Side chains at the interface of a minibinder and a Bifidobacterium lipoprotein

The target, a putative lipoprotein from Bifidobacterium: MGRRRMAALLSLVTVLACSGCAMRSESDSGQTDPFSGPWGASLQRVRDESDNETVRKVLEDGVIDDAEQAQIESDMTKCMADLGYEWTYIDKGDGGEAVNSTERTRNATGQESNQAKEKCGRSTGFDPLLELARQIRNNPEHKNPSEPIFDCLQRKGLIDRSITFDEYWNSIKSGDMSLRDKLFERYEDPSSLDYDPQQAQTFQQCAAASRQ

The starting binder, 66 residues long: MKPKYIFMVRQYMTYKLSQNPNPGKKPEITEEMKNYLNKISGGKLSKKDLEDFDKLADELIKEVQQ

Modelled complex:
């Protein structure tokens, strides 16, 4: 440590010889925080908490680009193949698909296959990176998953329009049953005096709607 | 699990999973989650309720990962 303090002069010469200082034409520091977006905290946490060098490298600039994703998918397929599993990632919106044609794979228990996927998923960086990329693609604004449910309930007239999403969500987050009992008991409890089977069906549709 | 709580529990857990920086891992029943369940149940959780909650976590992982 101490022997490197005076090496700063040599490092400055190296930095000057490195065109990086001369390339300050892109130096507007306010433009380039890769972790300022809606997923920034999550991307930063995954990078900082990982002991996997691939994960840390890929997330260094806060972006999982297409070339990196393709390489990780290929590495995952190869890792699984080395363990005797014919495994291919196919993005159907619900994850990868394994195609098994080996005798070992046909006879493996689900536990053995899952252990192989967990090992390869950690070593290649597949588990944290591909799932995160899919979540960002499906929810680029990182919205609260309850927002579509709340919007549906208001649109269908099951929640008063004077109720805000913040009021709704604070009730959910706090576990405060008093607001839940006031607003939703009549849709969930057939013994309620105000129960209406058609409204209860609409309520369940909103509560279960994953596409919204 | 008891129908009375499922609507709130699903939304709470779905939110916590969306904030989890380690996607693809099974969510653990944390002390925070146990406290949440105990609060909304009025302190009346059975062993069966906790087992049902663990199964719900497995289902929610699949939903979040689509």
């Amino acid at each position: 440590m101490g022997r490197r303090r005076m090496a700063a002069l040599l490092s400055l010469v190296t930095v000057l010889a490195c065109s990086g200082c001369a390339m300050r034409s892109e130096s507007d520091s306010g433009q380039t925080d890769p972790f300022s977006g809606p997923w920034g905290a999550s991307l930063q946490r995954v990078r900082d908490e990982s002991d996997n060098e691939t994960v840390r490298k890929v997330l260094e600039d806060g972006v999982i680009d297409d070339a990196e994703q393709a390489q990780i998918e290929s590495d995952m397929t190869k890792c699984m193949a080395d363990l005797g599993y014919e495994w291919t990632y196919i993005d159907k919106g619900d994850g990868g698909e394994a195609v098994n044609s080996t005798e070992r794979t046909r006879n493996a228990t689900g536990q053995e296959s899952n252990q192989a996927k967990e090992k390869c998923g950690r070593s290649t960086g597949f588990d944290p990176l591909l799932e995160l990329a899919r979540q960002i693609r499906n929810n680029p604004e990182h919205k609260n998953p309850s927002e579509p449910i709340f919007d549906c309930l208001q649109r269908k007239g099951l929640i008063d329009r004077s109720i805000t999403f913040d009021e709704y969500w604070n009730s959910i987050k706090s576990g405060d049953m008093s607001l839940r009992d006031k607003l939703f008991e009549r849709y969930e409890d057939p013994s309620s005096l105000d129960y209406d089977p058609q409204q209860a069906q609409t309520f369940q549709q909103c509560a279960a709607a994953s596409r919204q | 699990m008891k129908p009375k709580y499922i609507f709130m529990v699903r939304q709470y857990m779905t939110y916590k999973l969306s904030q989890n920086p380690n996607p693809g891992k099974k969510p653990e029943i944390t002390e925070e989650m146990k406290n949440y369940l105990n609060k909304i149940s009025g302190g009346k959780l059975s062993k069966k309720d906790l087992e049902d909650f663990d199964k719900l976590a497995d289902e929610l992982i699949k939903e979040v990962q689509q």

The site is largely helical, and the binder's first helix makes most of the contacts. Its Phe7 and Met8 lie against a hydrophobic surface that includes target Ile149, Ile172, Met177 and Phe203, while its Ser18 reaches target His142. All structures and changes in binding here are computed, not measured. Each round is compared with the parent, the best design so far.

Round 1 makes F7L in the first helix and is predicted to bind worse. Leucine keeps target Phe203 and Ala207, trades Ile149 for Phe184 and adds a backbone hydrogen bond with Glu188. An aromatic ring probably fills this hydrophobic patch more fully, and Phe7 stays.

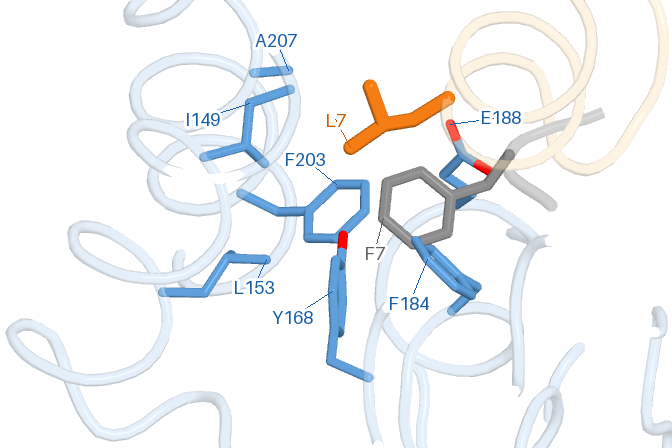
F7L near target Ile149, Phe184 and Phe203, with the old side chain gray, the new one orange and target residues blue. These views use one predicted model apiece and draw its polar contacts as dashes; the text follows the consensus of the predictions, so the two can differ.

In round 2, P23N in the second helix is predicted to bind better and becomes the parent. The proline only grazes target Pro128 and Glu131, and the asparagine makes no lasting contact. Binder Lys4 gains target Arg180 while other contacts disappear, so the contacts offer no clear explanation.

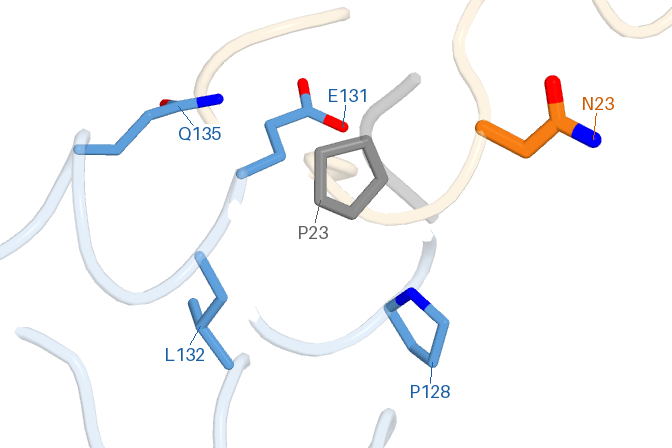
P23N beside target Pro128, Glu131 and Leu132.

Round 3 brings K26Y, also in the second helix, and predicted binding improves. Where lysine has no stable partner, tyrosine hydrogen-bonds to target Glu131, perhaps because its rigid ring holds a donor near the carboxylate. Binder Tyr12 also settles against target Trp169. The substitution is carried forward.

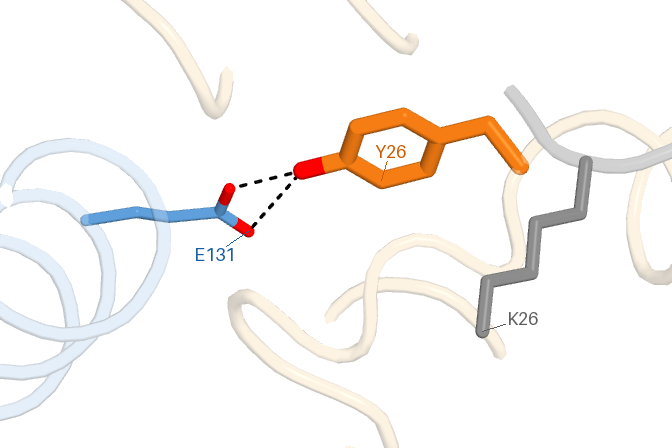
K26Y with target Glu131.

F7I/Q65E, in round 4, is predicted to bind far worse. In the parent, Phe7 touches target Ile172, Arg180, Phe184, Phe203 and Ala207; isoleucine keeps only Phe184. In the third helix, Gln65 just brushes the target, and glutamate finds no partner. Loss of the ring is the likelier cause, given round 1, though neither substitution is isolated.

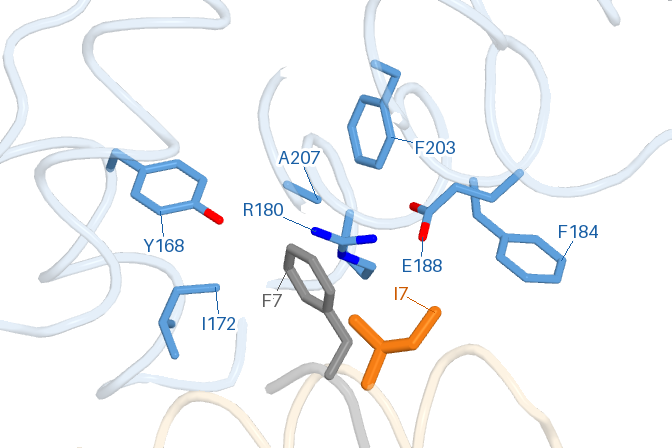
F7I among target Ile172, Phe184, Phe203 and Ala207.

Round 5 tries G24F in the second helix, which is predicted to bind worse. The ring reaches target Glu118, where glycine has no steady contact, but hydrogen bonds from binder Ser18 to target His142 and from binder Tyr26 to target Glu131 are lost. In this parent, the added bulk seems to disturb neighboring contacts.

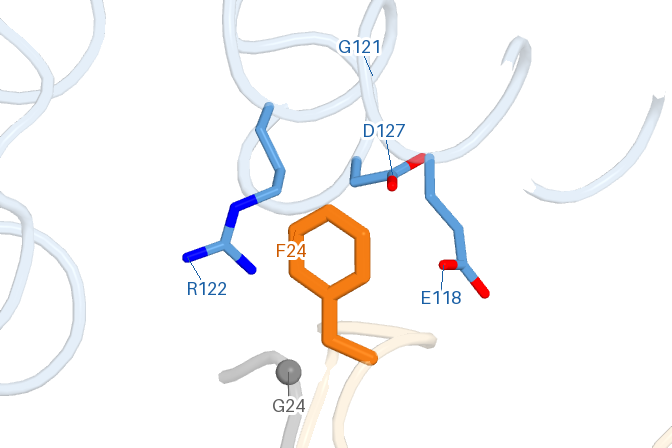
G24F near target Glu118, Gly121 and Arg122.

With P21S/Y36V in round 6, the design is predicted to bind far worse. The parent's loop residue Pro21 rests on target Ser42 and Leu132, and its second-helix Tyr36 hydrogen-bonds to the backbone of target Ile172. The variant cannot be placed reliably, so its contacts are unknown. Serine may loosen the loop, and valine lacks the hydroxyl; either could matter.

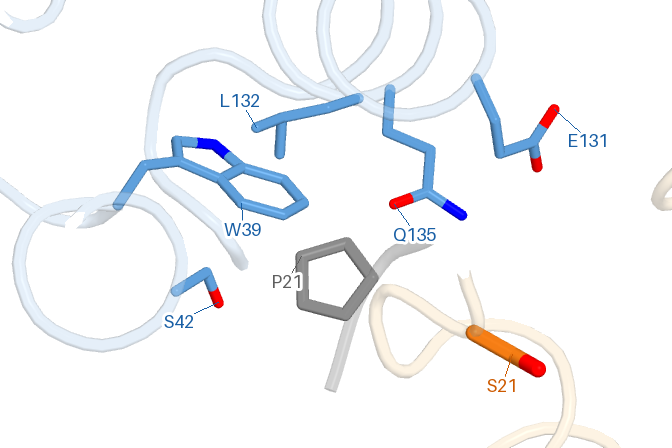
P21S with target Ser42, Leu132 and Gln135.

Round 7, S18N in the first helix, is predicted to bind worse. Asparagine keeps the backbone hydrogen bond with target His142 and touches Pro145, but serine's other bond to the histidine goes, as does that of binder Gln19. The larger amide may fit this polar network less well.

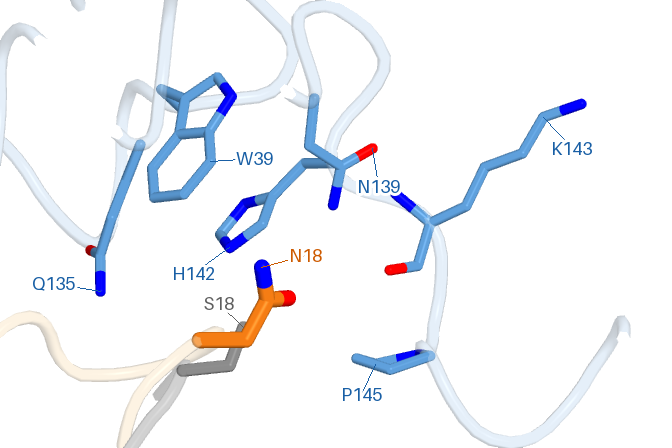
S18N beside target His142 and Pro145.

In round 8, R10D/Q19T in the first helix leaves predicted binding about the same. Asp10 turns a like-charge encounter with target Arg211 into a salt bridge, and Thr19 meets target His142 through packing and a backbone hydrogen bond in place of glutamine's bond. Binder Ser18, however, loses its backbone bond to that histidine. Gains and losses may cancel, and the parent stands.

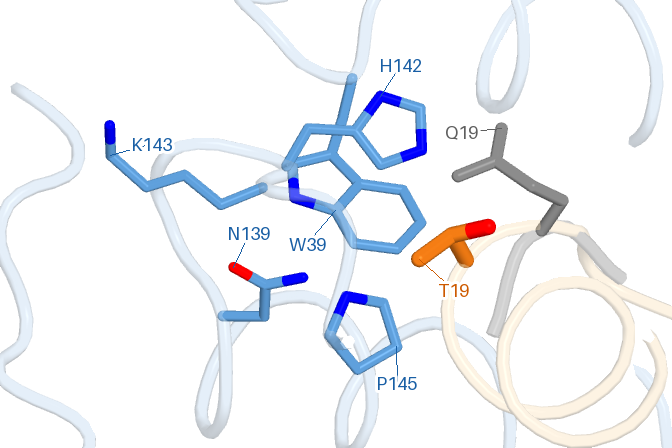
Q19T near target Trp39 and His142, with the old binder laid onto the new pose.

Round 9 combines N23P/G24F and is predicted to bind better. Neither position holds a steady contact in the parent. Now Pro23 lies against target Asp127 and Glu131, Phe24 covers target Gly121, Arg122, Asp127 and Pro128, and binder Asn20 hydrogen-bonds to target Glu49. Having no side chain, target Gly121 leaves room for a ring to approach its helix.

Recall that G24F alone does worse, as does proline relative to asparagine in round 2. A reasonable inference is that proline restricts the backbone and aims the ring at a surface it otherwise misses. Both substitutions join Tyr26 in the new parent.

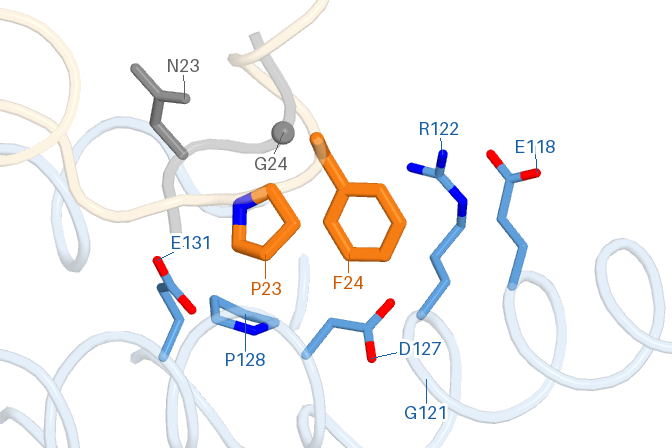
N23P/G24F with target Gly121, Arg122, Asp127, Pro128 and Glu131.

L17H/S18M, late in the first helix, is predicted to bind far worse in round 10. Leu17 has a backbone hydrogen bond with target Gln135; histidine bonds to both Gln135 and Glu131, while binder Tyr26 loses its bond to that glutamate. Methionine spreads over target Trp39, His142, Lys143 and Pro145, but the hydrogen bonds from binder positions 18 and 19 to His142 vanish. The new contacts apparently displace more useful ones, with each substitution's share unknown.

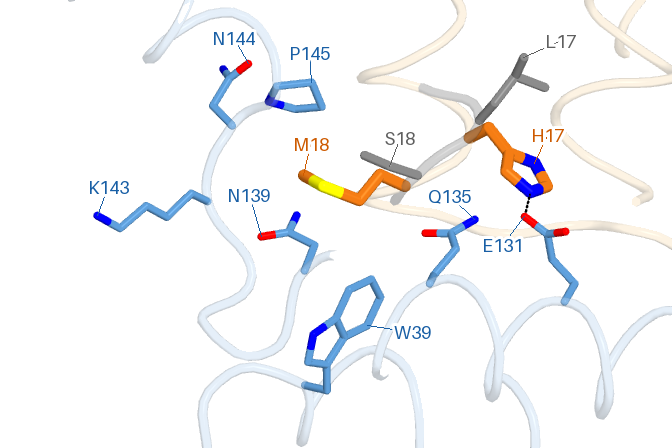
L17H/S18M among target Trp39, Glu131, Gln135 and Pro145.

Round 11 makes Q11F/E63P, and predicted binding is far worse. In the first helix, Gln11 hydrogen-bonds to target Ser146 and Tyr168, whereas phenylalanine only leans on Ser146 and Ile149. Binder position 63 has little contact before or after, but proline could distort the third helix. Either change might account for the drop.

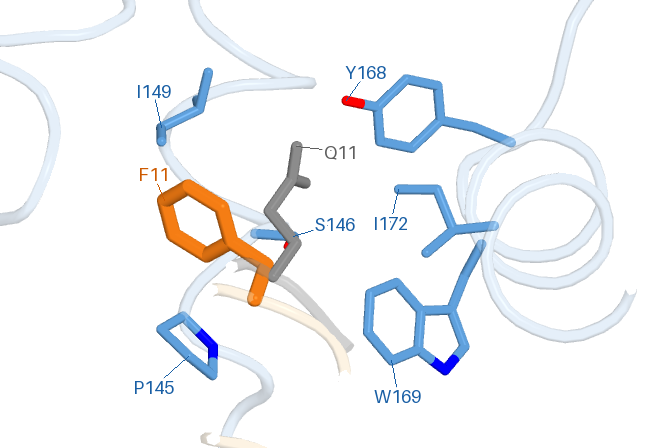
Q11F near target Ser146, Ile149 and Tyr168.

In round 12, F24Q/Q65N is predicted to bind worse. Of the patch beneath the ring, Gln24 retains only target Arg122. Asn65 gains a backbone hydrogen bond with target Arg134, which glutamine hardly reaches. This suggests that the lost packing at position 24 is the cost, although the two changes come together.

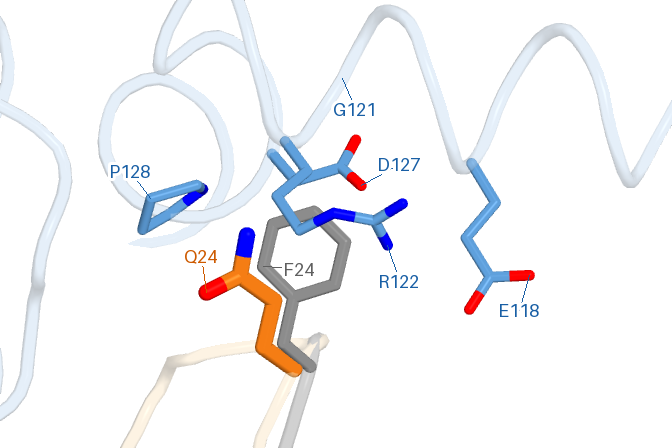
F24Q beside target Gly121, Arg122, Asp127 and Pro128.

R10K, in round 13, makes no appreciable difference to predicted binding. Arginine sits near the like charge of target Arg211, and lysine has no persistent contact. Together with round 8, this suggests that charge here matters little. The parent keeps Arg10.

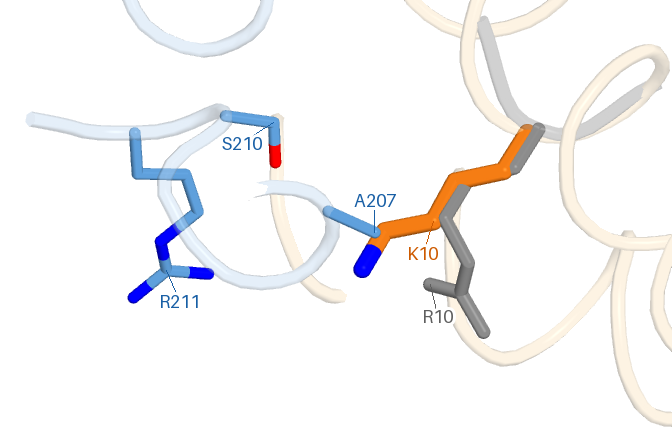
R10K near target Ser210 and Arg211.

Round 14 places K4R early in the first helix and is predicted to bind about as well as the parent, which is retained. Both side chains lie along target Met177 and Arg180 and form a salt bridge with Asp181, so either long cation appears to serve.

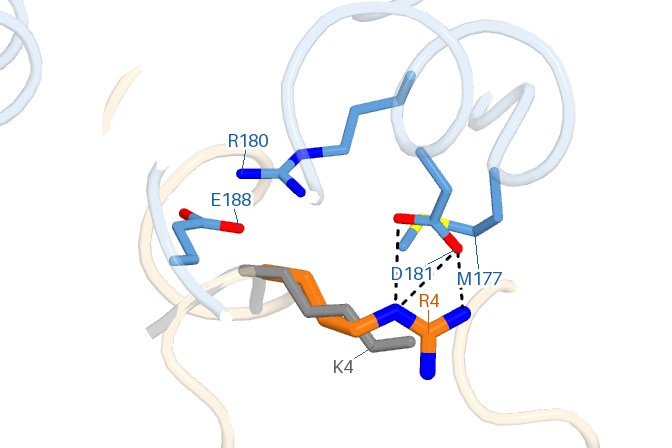
K4R with target Met177, Arg180 and Asp181.

For the neighboring Y5H in round 15, predicted binding is essentially unchanged. Tyrosine rests on target Met177 and histidine scarcely reaches it, which implies that this contact contributes little. Tyr5 stays.

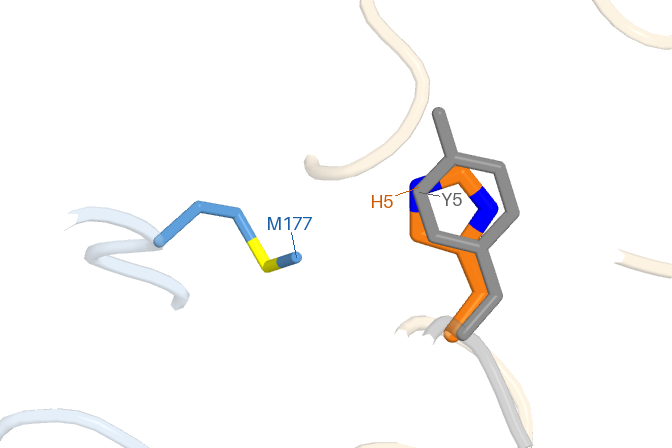
Y5H beside target Met177.

The best design overall comes from round 9: MKPKYIFMVRQYMTYKLSQNPNPFKYPEITEEMKNYLNKISGGKLSKKDLEDFDKLADELIKEVQQ

It differs from the start only by G24F/K26Y, since position 23 returns to proline. It is predicted to bind far better than the start, with a confidently modelled interface.

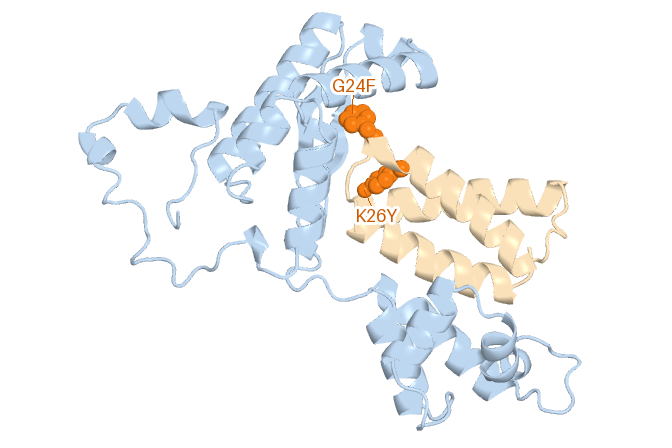
The final complex, with the target pale blue, the binder pale orange and side chains that differ from the start as orange spheres.

The predictions favor a binder that holds two patches of this target with aromatic rings: Phe7 against target Phe184, Phe203 and Ala207, and Phe24, preceded by Pro23, over target Gly121 and Pro128. They also favor well-placed polar groups, with Tyr26 bonding to target Glu131 and a small Ser18 beside target His142. The hydrogen bonds of binder Gln11 and Tyr36 and the packing of Pro21 look worth keeping, though that evidence comes from paired substitutions. Binder Met8 adds hydrophobic contact with target Ile172 and Met177 but is never varied.

Binder positions 4, 5 and 10 tolerate the replacements tried. The changes to avoid, on these predictions, are smaller aliphatic side chains at 7, phenylalanine at 24 without the neighboring proline, and larger residues at 18 that give up hydrogen bonds to target His142 in exchange for packing.